# Designing a minibinder against a uridine kinase-like protein

The target, a uridine kinase-like protein: MSAAPTTRIILLTGPSGSGKSRLSQRLGLPAVNLDNFYHDHDHPGLPSRFGIVDWDSPAAWNHNESLTALLSLAHTGRADIPIYDISTSRRTGMAHADVTGAPFVIAEGIFAAELIADATSHDILADALCISRPRAQTFIFRLMRDLAEARKPPLTLIRRGLGLARDEPGQIAAWVDKGCVPVTIAQATARVECLLRP

The starting minibinder, 84 residues long: DPEEFDFDFDEFEKVLDGDGPLEIERLFRFPPDDDDDDSIEYVLLKVVREKDDDGNVIRITYELTVWDKNGNSRTFEFEDILEQ

In silico complex, binder last:
């Protein structure tokens, strides 16, 4: 006997600065940040590249813990979510999420596409989306945010943003190859609104 | 015309890095994003290069002004000292 989930998952990825959090605000849906599932900085076996931890690798991120949390959200409306401090690369505690009564929850992050196959096989997936905002908009919004934070030299931030913009088509293509649908914010909104009116 | 609104990342980088005029000012239009009222329409990049007596660039001053669709603007000013 398999019980139908009470909440379904919308997996959401996109480049930094692409507007992922704006979608959940527009729709009033609860959201979970998948970045909370990064391994602690002292986790044995963290992936490295040139002697430095590769936090962009899926191996730096706890796939199974995130899937367990999504299954719990989908079937019970509740889950325990780690609190992860990106500035220190440390897990600092646990938070309790309760989305009881919501038809969907948005699970967002750069690793969202890694969960598509498992979410599909467990029948909890409602949609898998990749925000595909114009590269120039993403570049400038990211740059404005980074310059306002003033944590690095401005030229460094500009050159990093240009590199990210150069890499973005390949990044989106990789997410699409894993099963994400590339969408604008308006297209994403329309897709979710359609789901809400079965 | 779809290419009329393409942001030219290569031209932006060329203005940033090139050995062009001592003072250059270039306006860039951004692709429209009809779904975002706060989207950016224009960026003005001004670059001033300062040379020493031998012709070496020793300082570059940047001014980046960003306009959104609502007419609001924000300016960032910074410099790079090339004696590293």
């Amino acid at each position: 006997m398999s019980a139908a989930p009470t909440t379904r998952i919308i997996l959401l990825t996109g480049p930094s600065g692409s507007g992922k959090s704006r979608l959940s605000q527009r729709l009033g849906l609860p959201a979970v940040n998948l970045d909370n599932f990064y391994h602690d900085h002292d986790h044995p076996g963290l992936p490295s590249r040139f002697g430095i931890v590769d936090w962009d690798s899926p191996a730096a991120w706890n796939h199974n813990e995130s899937l367990t949390a999504l299954l719990s959200l989908a079937h019970t409306g509740r889950a325990d979510i780690p609190i992860y401090d990106i500035s220190t690369s440390r897990r600092t505690g646990m938070a309790h999420a309760d989305v009881t009564g919501a038809p969907f929850v948005i699970a967002e992050g750069i690793f969202a596409a890694e969960l598509i196959a498992d979410a599909t096989s467990h029948d909890i997936l409602a949609d898998a989306l990749c925000i595909s905002r114009p590269r120039a908009q993403t570049f400038i919004f990211r740059l404005m945010r980074d310059l306002a934070e003033a944590r690095k030299p401005p030229l460094t931030l500009i050159r990093r943003g240009l590199g990210l913009a150069r890499d973005e088509p390949g990044q989106i293509a990789a997410w699409v190859d894993k099963g994400c649908v590339p969408v604008t914010i308006a297209q994403a909104t329309a897709r979710v609104e359609c789901l809400l009116r079965p | 015309d779809p290419e009329e609104f393409d942001f030219d990342f290569d031209e932006f980088e060329k203005v940033l890095d090139g050995d062009g005029p001592l003072e250059i000012e270039r306006l860039f239009r951004f692709p429209p994003d009809d779904d975002d009222d706060d989207s950016i329409e224009y960026v003005l990049l001004k670059v001033v290069r300062e040379k020493d007596d031998d012709g070496n660039v020793i300082r570059i001053t940047y001014e980046l002004t960003v306009w959104d669709k609502n007419g609001n603007s924000r300016t960032f000013e910074f410099e790079d000292i090339l004696e590293q």

The site on the target is mostly helical. It offers hydrophobic side chains such as F139, I140, F141, M144, L147 and I158, interspersed with polar groups including Q137, T184 and the arginines R22, R26, R133 and R159. All structures and outcomes here come from computed predictions of the interface, not from measurements. Each variant is made from, and compared with, the best design so far, called the working design.

## 1. P31→V

Binder P31 lies in a loop. Its contacts are unknown, since the model cannot place the starting design on the target with confidence.

With valine, predicted affinity rises, and this becomes the working design. V31 makes no consistent contact with the target, so direct interactions don't explain the gain. A change in loop conformation is one possibility.

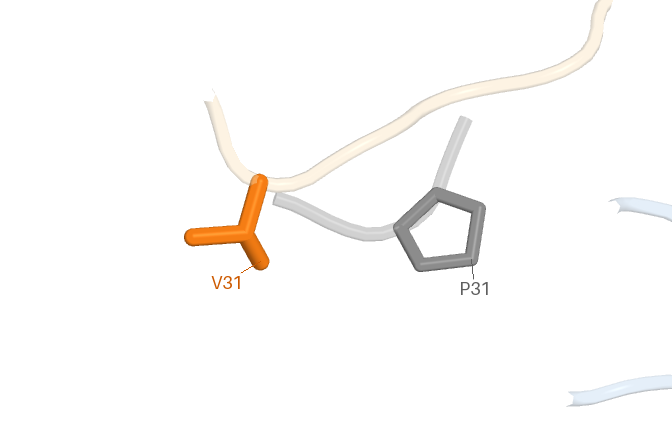
P31→V, with the old side chain in gray and the new one in orange; target residues, otherwise blue, are too distant to be drawn. These views use one predicted model apiece and draw its polar contacts as dashes; some don't hold up in repeat predictions, and the text doesn't count them.

## 2. F28→R/D80→S

Binder F28, in strand 1, rests against target A136, F139 and I140. Binder D80, in strand 4, sits against target P154 and L155 and hydrogen bonds to the latter's backbone.

The result is a predicted loss, and the pair is dropped. R28 finds no lasting partner, and S80 only grazes target L155. Binder Y62 loses target P154 and I158, although new contacts appear elsewhere, including binder F12 with target F139. Removing a ring from a hydrophobic patch and losing a hydrogen bond could each be costly, and their effects can't be separated.

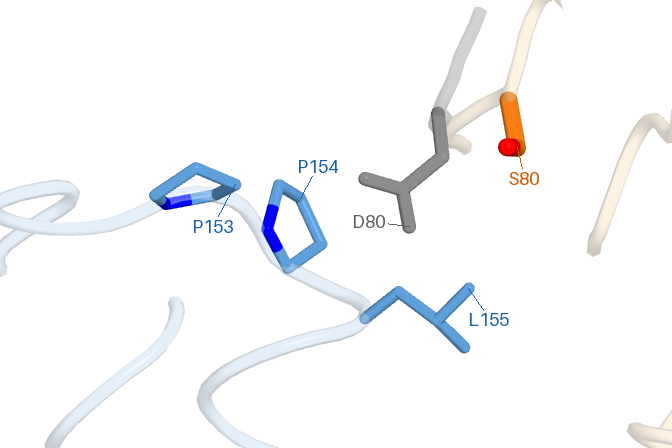
D80→S beside target P153, P154 and L155.

## 3. F30→M/D36→P

Both are loop positions. Binder F30 lies against target Q137, I140 and F141, while binder D36 forms a salt bridge with target R22.

By the model, this variant is more likely to bind, and both mutations join V31 in the working design. M30 contacts target A136, Q137 and I140, P36 has no regular partner, and binder D34 gains a hydrogen bond to target T184. Flexible methionine may fit the surface better, or proline may hold the loop in a useful shape, but neither can be credited alone.

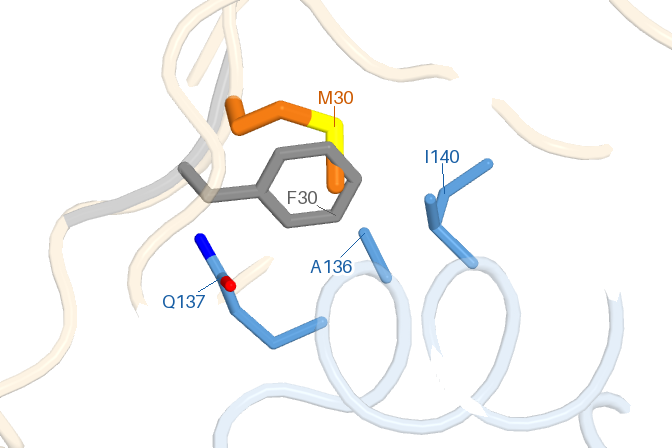
F30→M beside target A136, Q137 and I140.

## 4. R74→Q

Binder R74, in strand 4, only brushes target A148. Glutamine keeps the position polar while removing its charge.

Predicted affinity falls sharply, so arginine stays. The model no longer places the binder reliably, which so faint a contact doesn't explain. Arginine may instead matter within this very acidic binder, perhaps by offsetting nearby negative charge.

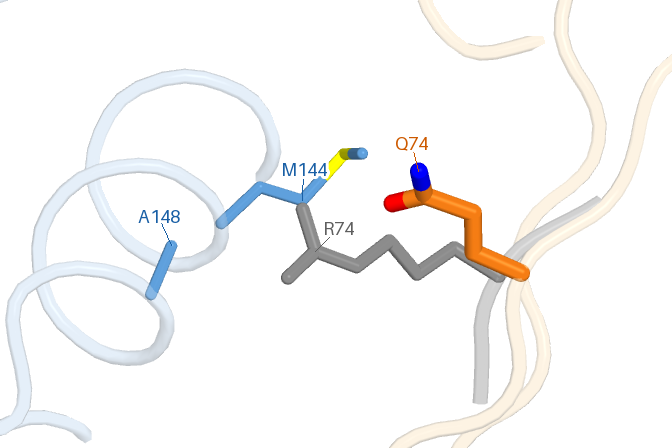
R74→Q, overlaid on the working design's pose, with target M144 and A148.

## 5. R74→L

The same binder arginine, at the fringe of target A148, now becomes the hydrophobic leucine.

This gives a large predicted loss and is not kept. Again no dependable binding arrangement emerges. Since neither a polar nor a hydrophobic replacement serves, arginine's charge or reach may be the important feature.

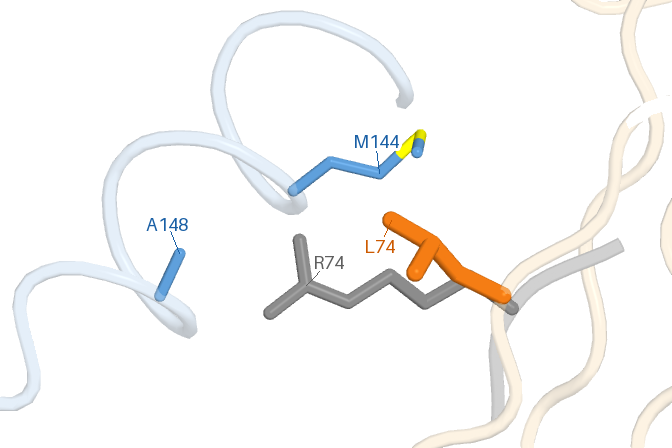
R74→L, overlaid on the working design's pose, with target M144 and A148.

## 6. D38→A

Binder loop residue D38 forms a salt bridge with target R22 and leans on target F141. Alanine trims it to a methyl group.

Predicted affinity decreases, and D38 is retained. A38 has no persistent target contact, and binder D34 loses its hydrogen bond to target T184, though binder M30 picks up target F141. The carboxylate probably helps fasten the loop to this positively charged region.

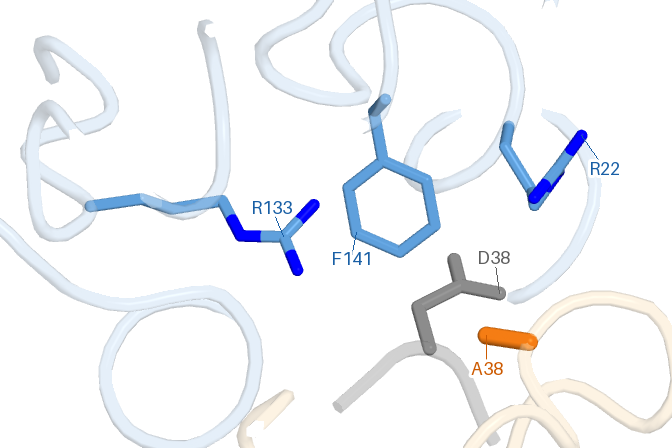
D38→A with target R22, R133 and F141.

## 7. D33→M/L64→K

Binder D33, in the acidic loop, pairs with the charge of target R133 and touches target Q137. Binder L64, in strand 3, meets target L143.

The model rates the variant much less likely to bind and cannot settle on a placement, so it is discarded. Methionine cannot keep the salt bridge, and lysine brings charge into a hydrophobic contact. Either could be responsible.

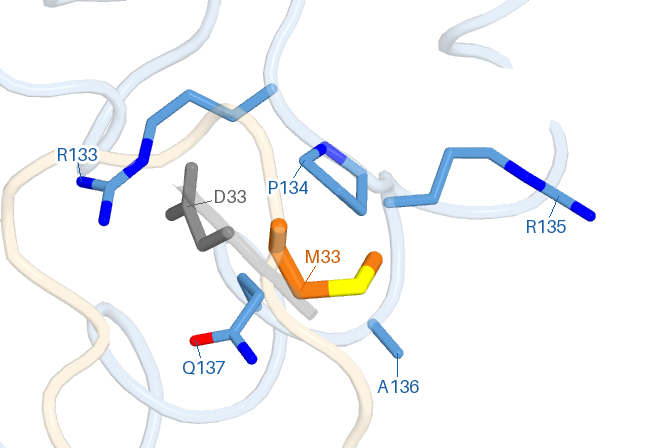
D33→M, overlaid on the working design's pose, with target R133, P134 and Q137.

## 8. E3→D/I40→V

Each mutation shortens a binder loop residue by one carbon. E3 just reaches target R135. I40 nestles against target I140 and F141, and its backbone hydrogen bonds to target Q137.

A steep predicted loss follows, leaving the working design as it was. The complex is too uncertain to read new contacts from. Both changes are chemically mild, and this variant alone doesn't show whether one of them or their combination is at fault.

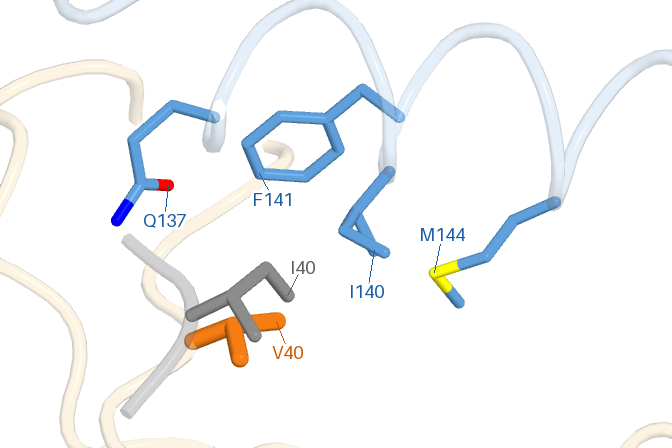
Binder I40→V, overlaid on the working design's pose, with target Q137, I140, F141 and M144.

## 9. F78→Y

Binder F78, in strand 4, lies against target P154 and I158. Tyrosine adds a hydroxyl to its ring.

Predicted affinity is about unchanged, and F78 stays. Y78 contacts target L147 instead, while binder D80 loses its packing against target L155. The ring seems able to trade one hydrophobic neighbor for another at little cost.

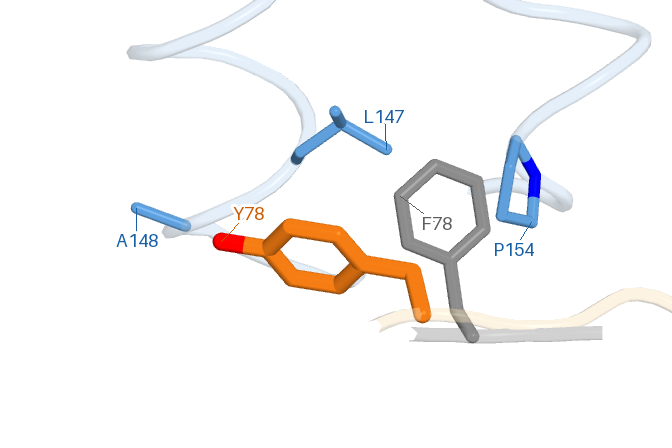
F78→Y with target L147, A148 and P154.

## 10. E3→K/F9→Y

Binder E3, which skims target R135, has its charge reversed. Binder F9, in helix 1, sits among target R135, A136, F139, L162 and A165.

Predicted affinity falls a long way, with no reliable placement, and neither mutation is kept. A hydroxyl may be hard to accommodate in F9's largely nonpolar surroundings, or lysine may repel target R135. Both variants that alter E3 have fared badly, so tyrosine can't simply take the blame.

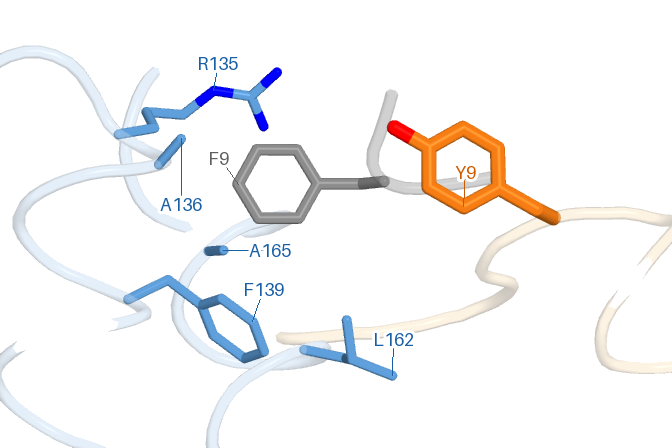
F9→Y, overlaid on the working design's pose, with target R135, A136, F139, L162 and A165.

## 11. V31→P

This restores the starting residue. In the working design, binder V31 now touches target P134, and its backbone hydrogen bonds to target Q137.

The reversal brings a predicted gain and is carried forward. P31 keeps both interactions and adds target A136, although binder D17 loses a salt bridge with target R159 and binder D80 its packing against target L155. Proline's rigid ring may suit the loop now that M30 and P36 are present. The preference is the opposite of that in variant 1, so an early choice is worth revisiting once its neighbors change.

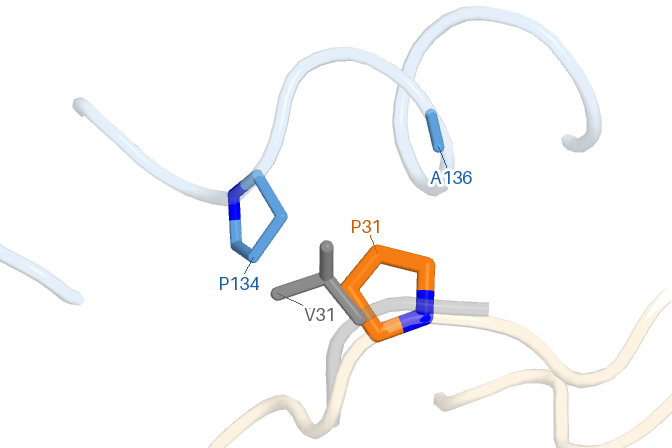
V31→P beside target P134 and A136.

## 12. F9→D/S39→D

Binder F9 contacts target R135, A136, F139 and A165. Binder S39, in the loop, lightly touches target R133, Q137 and F141.

Predicted affinity decreases greatly, and the variant is set aside. The binder docks differently, with D9 against target R22 and F141, salt-bridged to the arginine, and D39 without a stable partner. Losing the aromatic anchor plausibly undoes the earlier arrangement, though D39 may contribute. A new salt bridge evidently doesn't guarantee a better design.

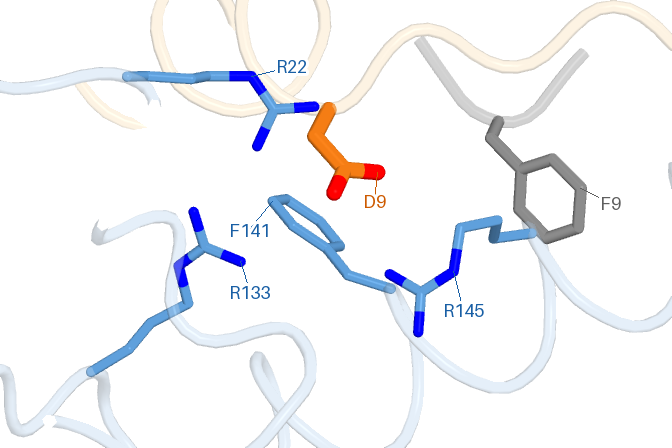
F9→D, with the old binder overlaid on the new pose, near target R22, R133, F141 and R145.

## 13. D33→Q/R74→Y

Binder D33 holds its salt bridge with target R133 and lies against target Q137. Binder R74 now makes glancing contact with target M144.

The predicted loss is large, and both original residues stay. No trustworthy complex is modelled. Glutamine gives up the charge pairing, but R74 replacements were already very costly alone, so this says little about D33 itself.

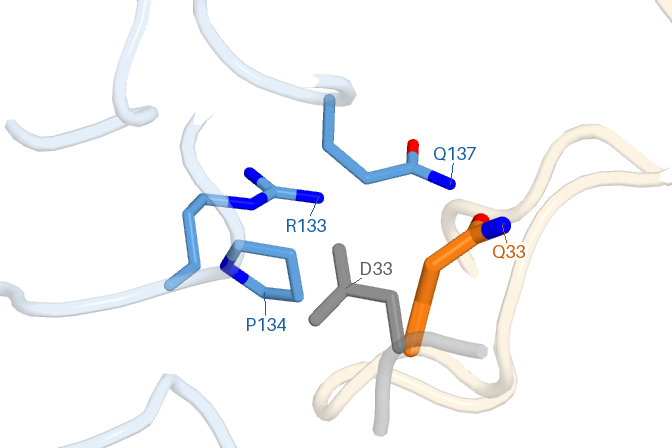
D33→Q, overlaid on the working design's pose, with target R133, P134 and Q137.

## 14. P31→F

Binder P31 fits against target P134 and A136, with its backbone hydrogen bonded to target Q137.

Phenylalanine makes the design less likely to bind, by the model, so proline remains. F31 only grazes target R133 and Q137. Binder D33 loses its salt bridge and binder M30 loses target A136, while gains elsewhere, such as binder F12 with target L162, don't compensate. The bulky ring probably disturbs a loop that accommodates proline or valine more easily.

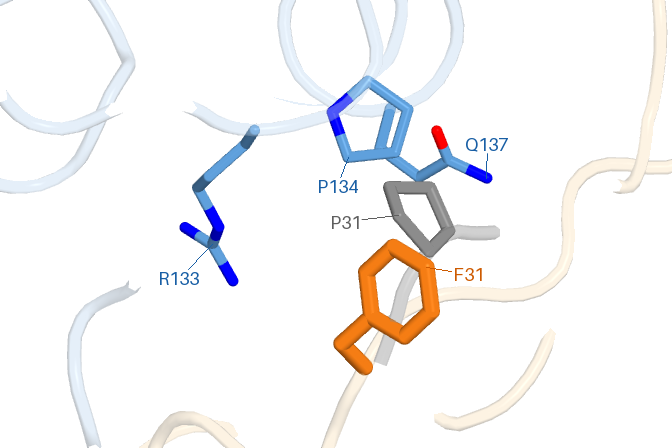
P31→F with target R133, P134 and Q137.

## 15. D34→Y

Binder loop residue D34 sits against target T184 and A186, hydrogen bonding to T184 and to the backbone of target I185 and A186.

Predicted affinity falls heavily, and the mutation is rejected. The binder shifts, putting Y34 against target A150 and P154. Binder D38 loses its packing with target R22, and binder F78 with target L147. Aspartate likely caps the exposed backbone NH groups at the start of a target helix, a job poorly suited to a large neutral ring.

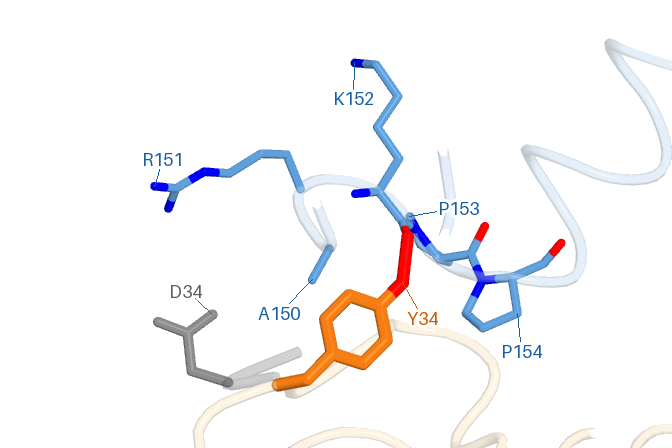
D34→Y, with the old binder overlaid on the new pose, near target A150 through P154.

## 16. F76→Y

Binder F76, in strand 4, rests on target M144 and L147.

There is no clear predicted gain or loss, so the working design keeps phenylalanine. Y76 has the same partners, and binder D33 adds a contact with target P134. The ring appears to do the work, with the hydroxyl merely tolerated.

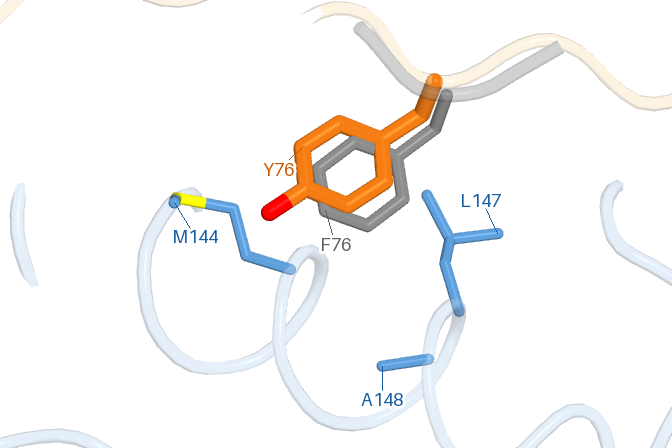
F76→Y beside target M144, L147 and A148.

## 17. F9→E/D38→Y

Binder F9 occupies the patch formed by target R135, A136, F139 and A165. Binder D38 lies against target R22 and F141, its backbone hydrogen bonded to target R133.

By the model, binding becomes far less likely, and the pair is not adopted. The binder's position is left uncertain. Putting an acid on a mostly hydrophobic patch and removing one beside an arginine could both hurt, in keeping with the other variants at these positions.

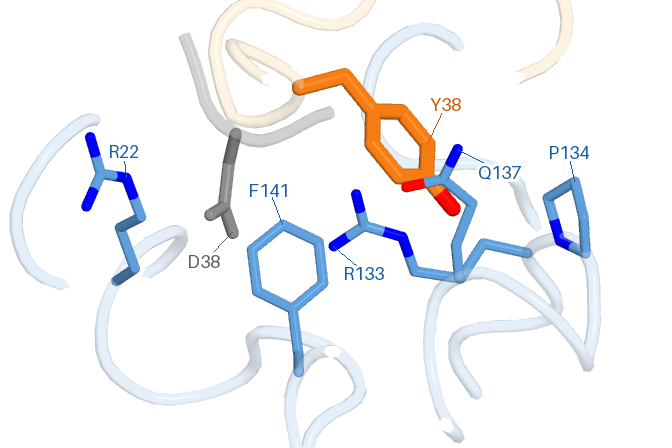
D38→Y, overlaid on the working design's pose, with target R22, R133, Q137 and F141.

## 18. I40→V

Binder I40, which contacts target I140 and F141 and bonds through its backbone to target Q137, is now shortened on its own.

Predicted affinity holds roughly level, and isoleucine stays. V40 preserves those interactions, so the smaller branched side chain seems sufficient. Elsewhere, binder D17 and D35 gain salt bridges with target R159 and R133 respectively, while binder F78 loses target L147. This points to E3→D, or the combination, as the problem in variant 8, although that variant also had valine at binder position 31.

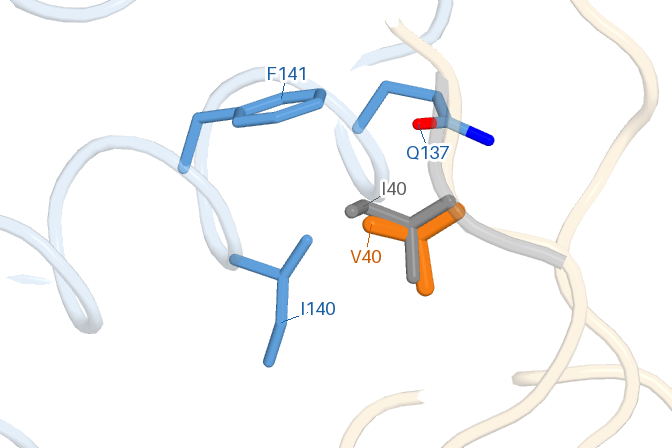
Binder I40→V beside target Q137, I140 and F141.

## What this target wants from a binder

The best design overall is variant 11: DPEEFDFDFDEFEKVLDGDGPLEIERLFRMPPDDDPDDSIEYVLLKVVREKDDDGNVIRITYELTVWDKNGNSRTFEFEDILEQ

Its predicted affinity is far above that of the start, and its interface is modelled with confidence. Because position 31 returns to proline, the net change is just F30→M/D36→P.

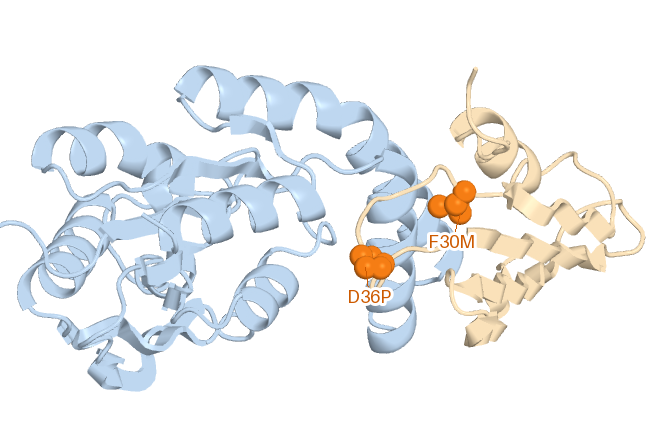
The final complex, with the target in pale blue, the binder in pale orange and the side chains from F30→M/D36→P as orange spheres.

The predictions favor a broad hydrophobic face over the target's helices. Binder F7, F9 and F12 gather around target F139. Binder M30, I40, V43 and V66 cover target I140, and binder L64 meets target L143. Further along, binder Y62, F76 and F78 span target M144, L147, P154 and I158. Tyrosine is tolerated at binder position 76 or 78, and valine alone at 40, without a predicted gain.

They also favor well-placed acids beside that face. Binder D33, D35 and D38 meet target R133, R26 and R22 respectively, while binder D34 and D80 hydrogen bond to the target's backbone. Single mutations support D34 and D38 most directly. With M30 and P36 in place, this loop does best with proline at 31 among the residues tried.

The predictions argue against bulky rings at binder positions 31 and 34, and against replacing R74 despite its marginal contact. They also suggest leaving binder E3 and F9 alone and keeping charge out of positions 28 and 64, though that evidence comes only from paired mutations.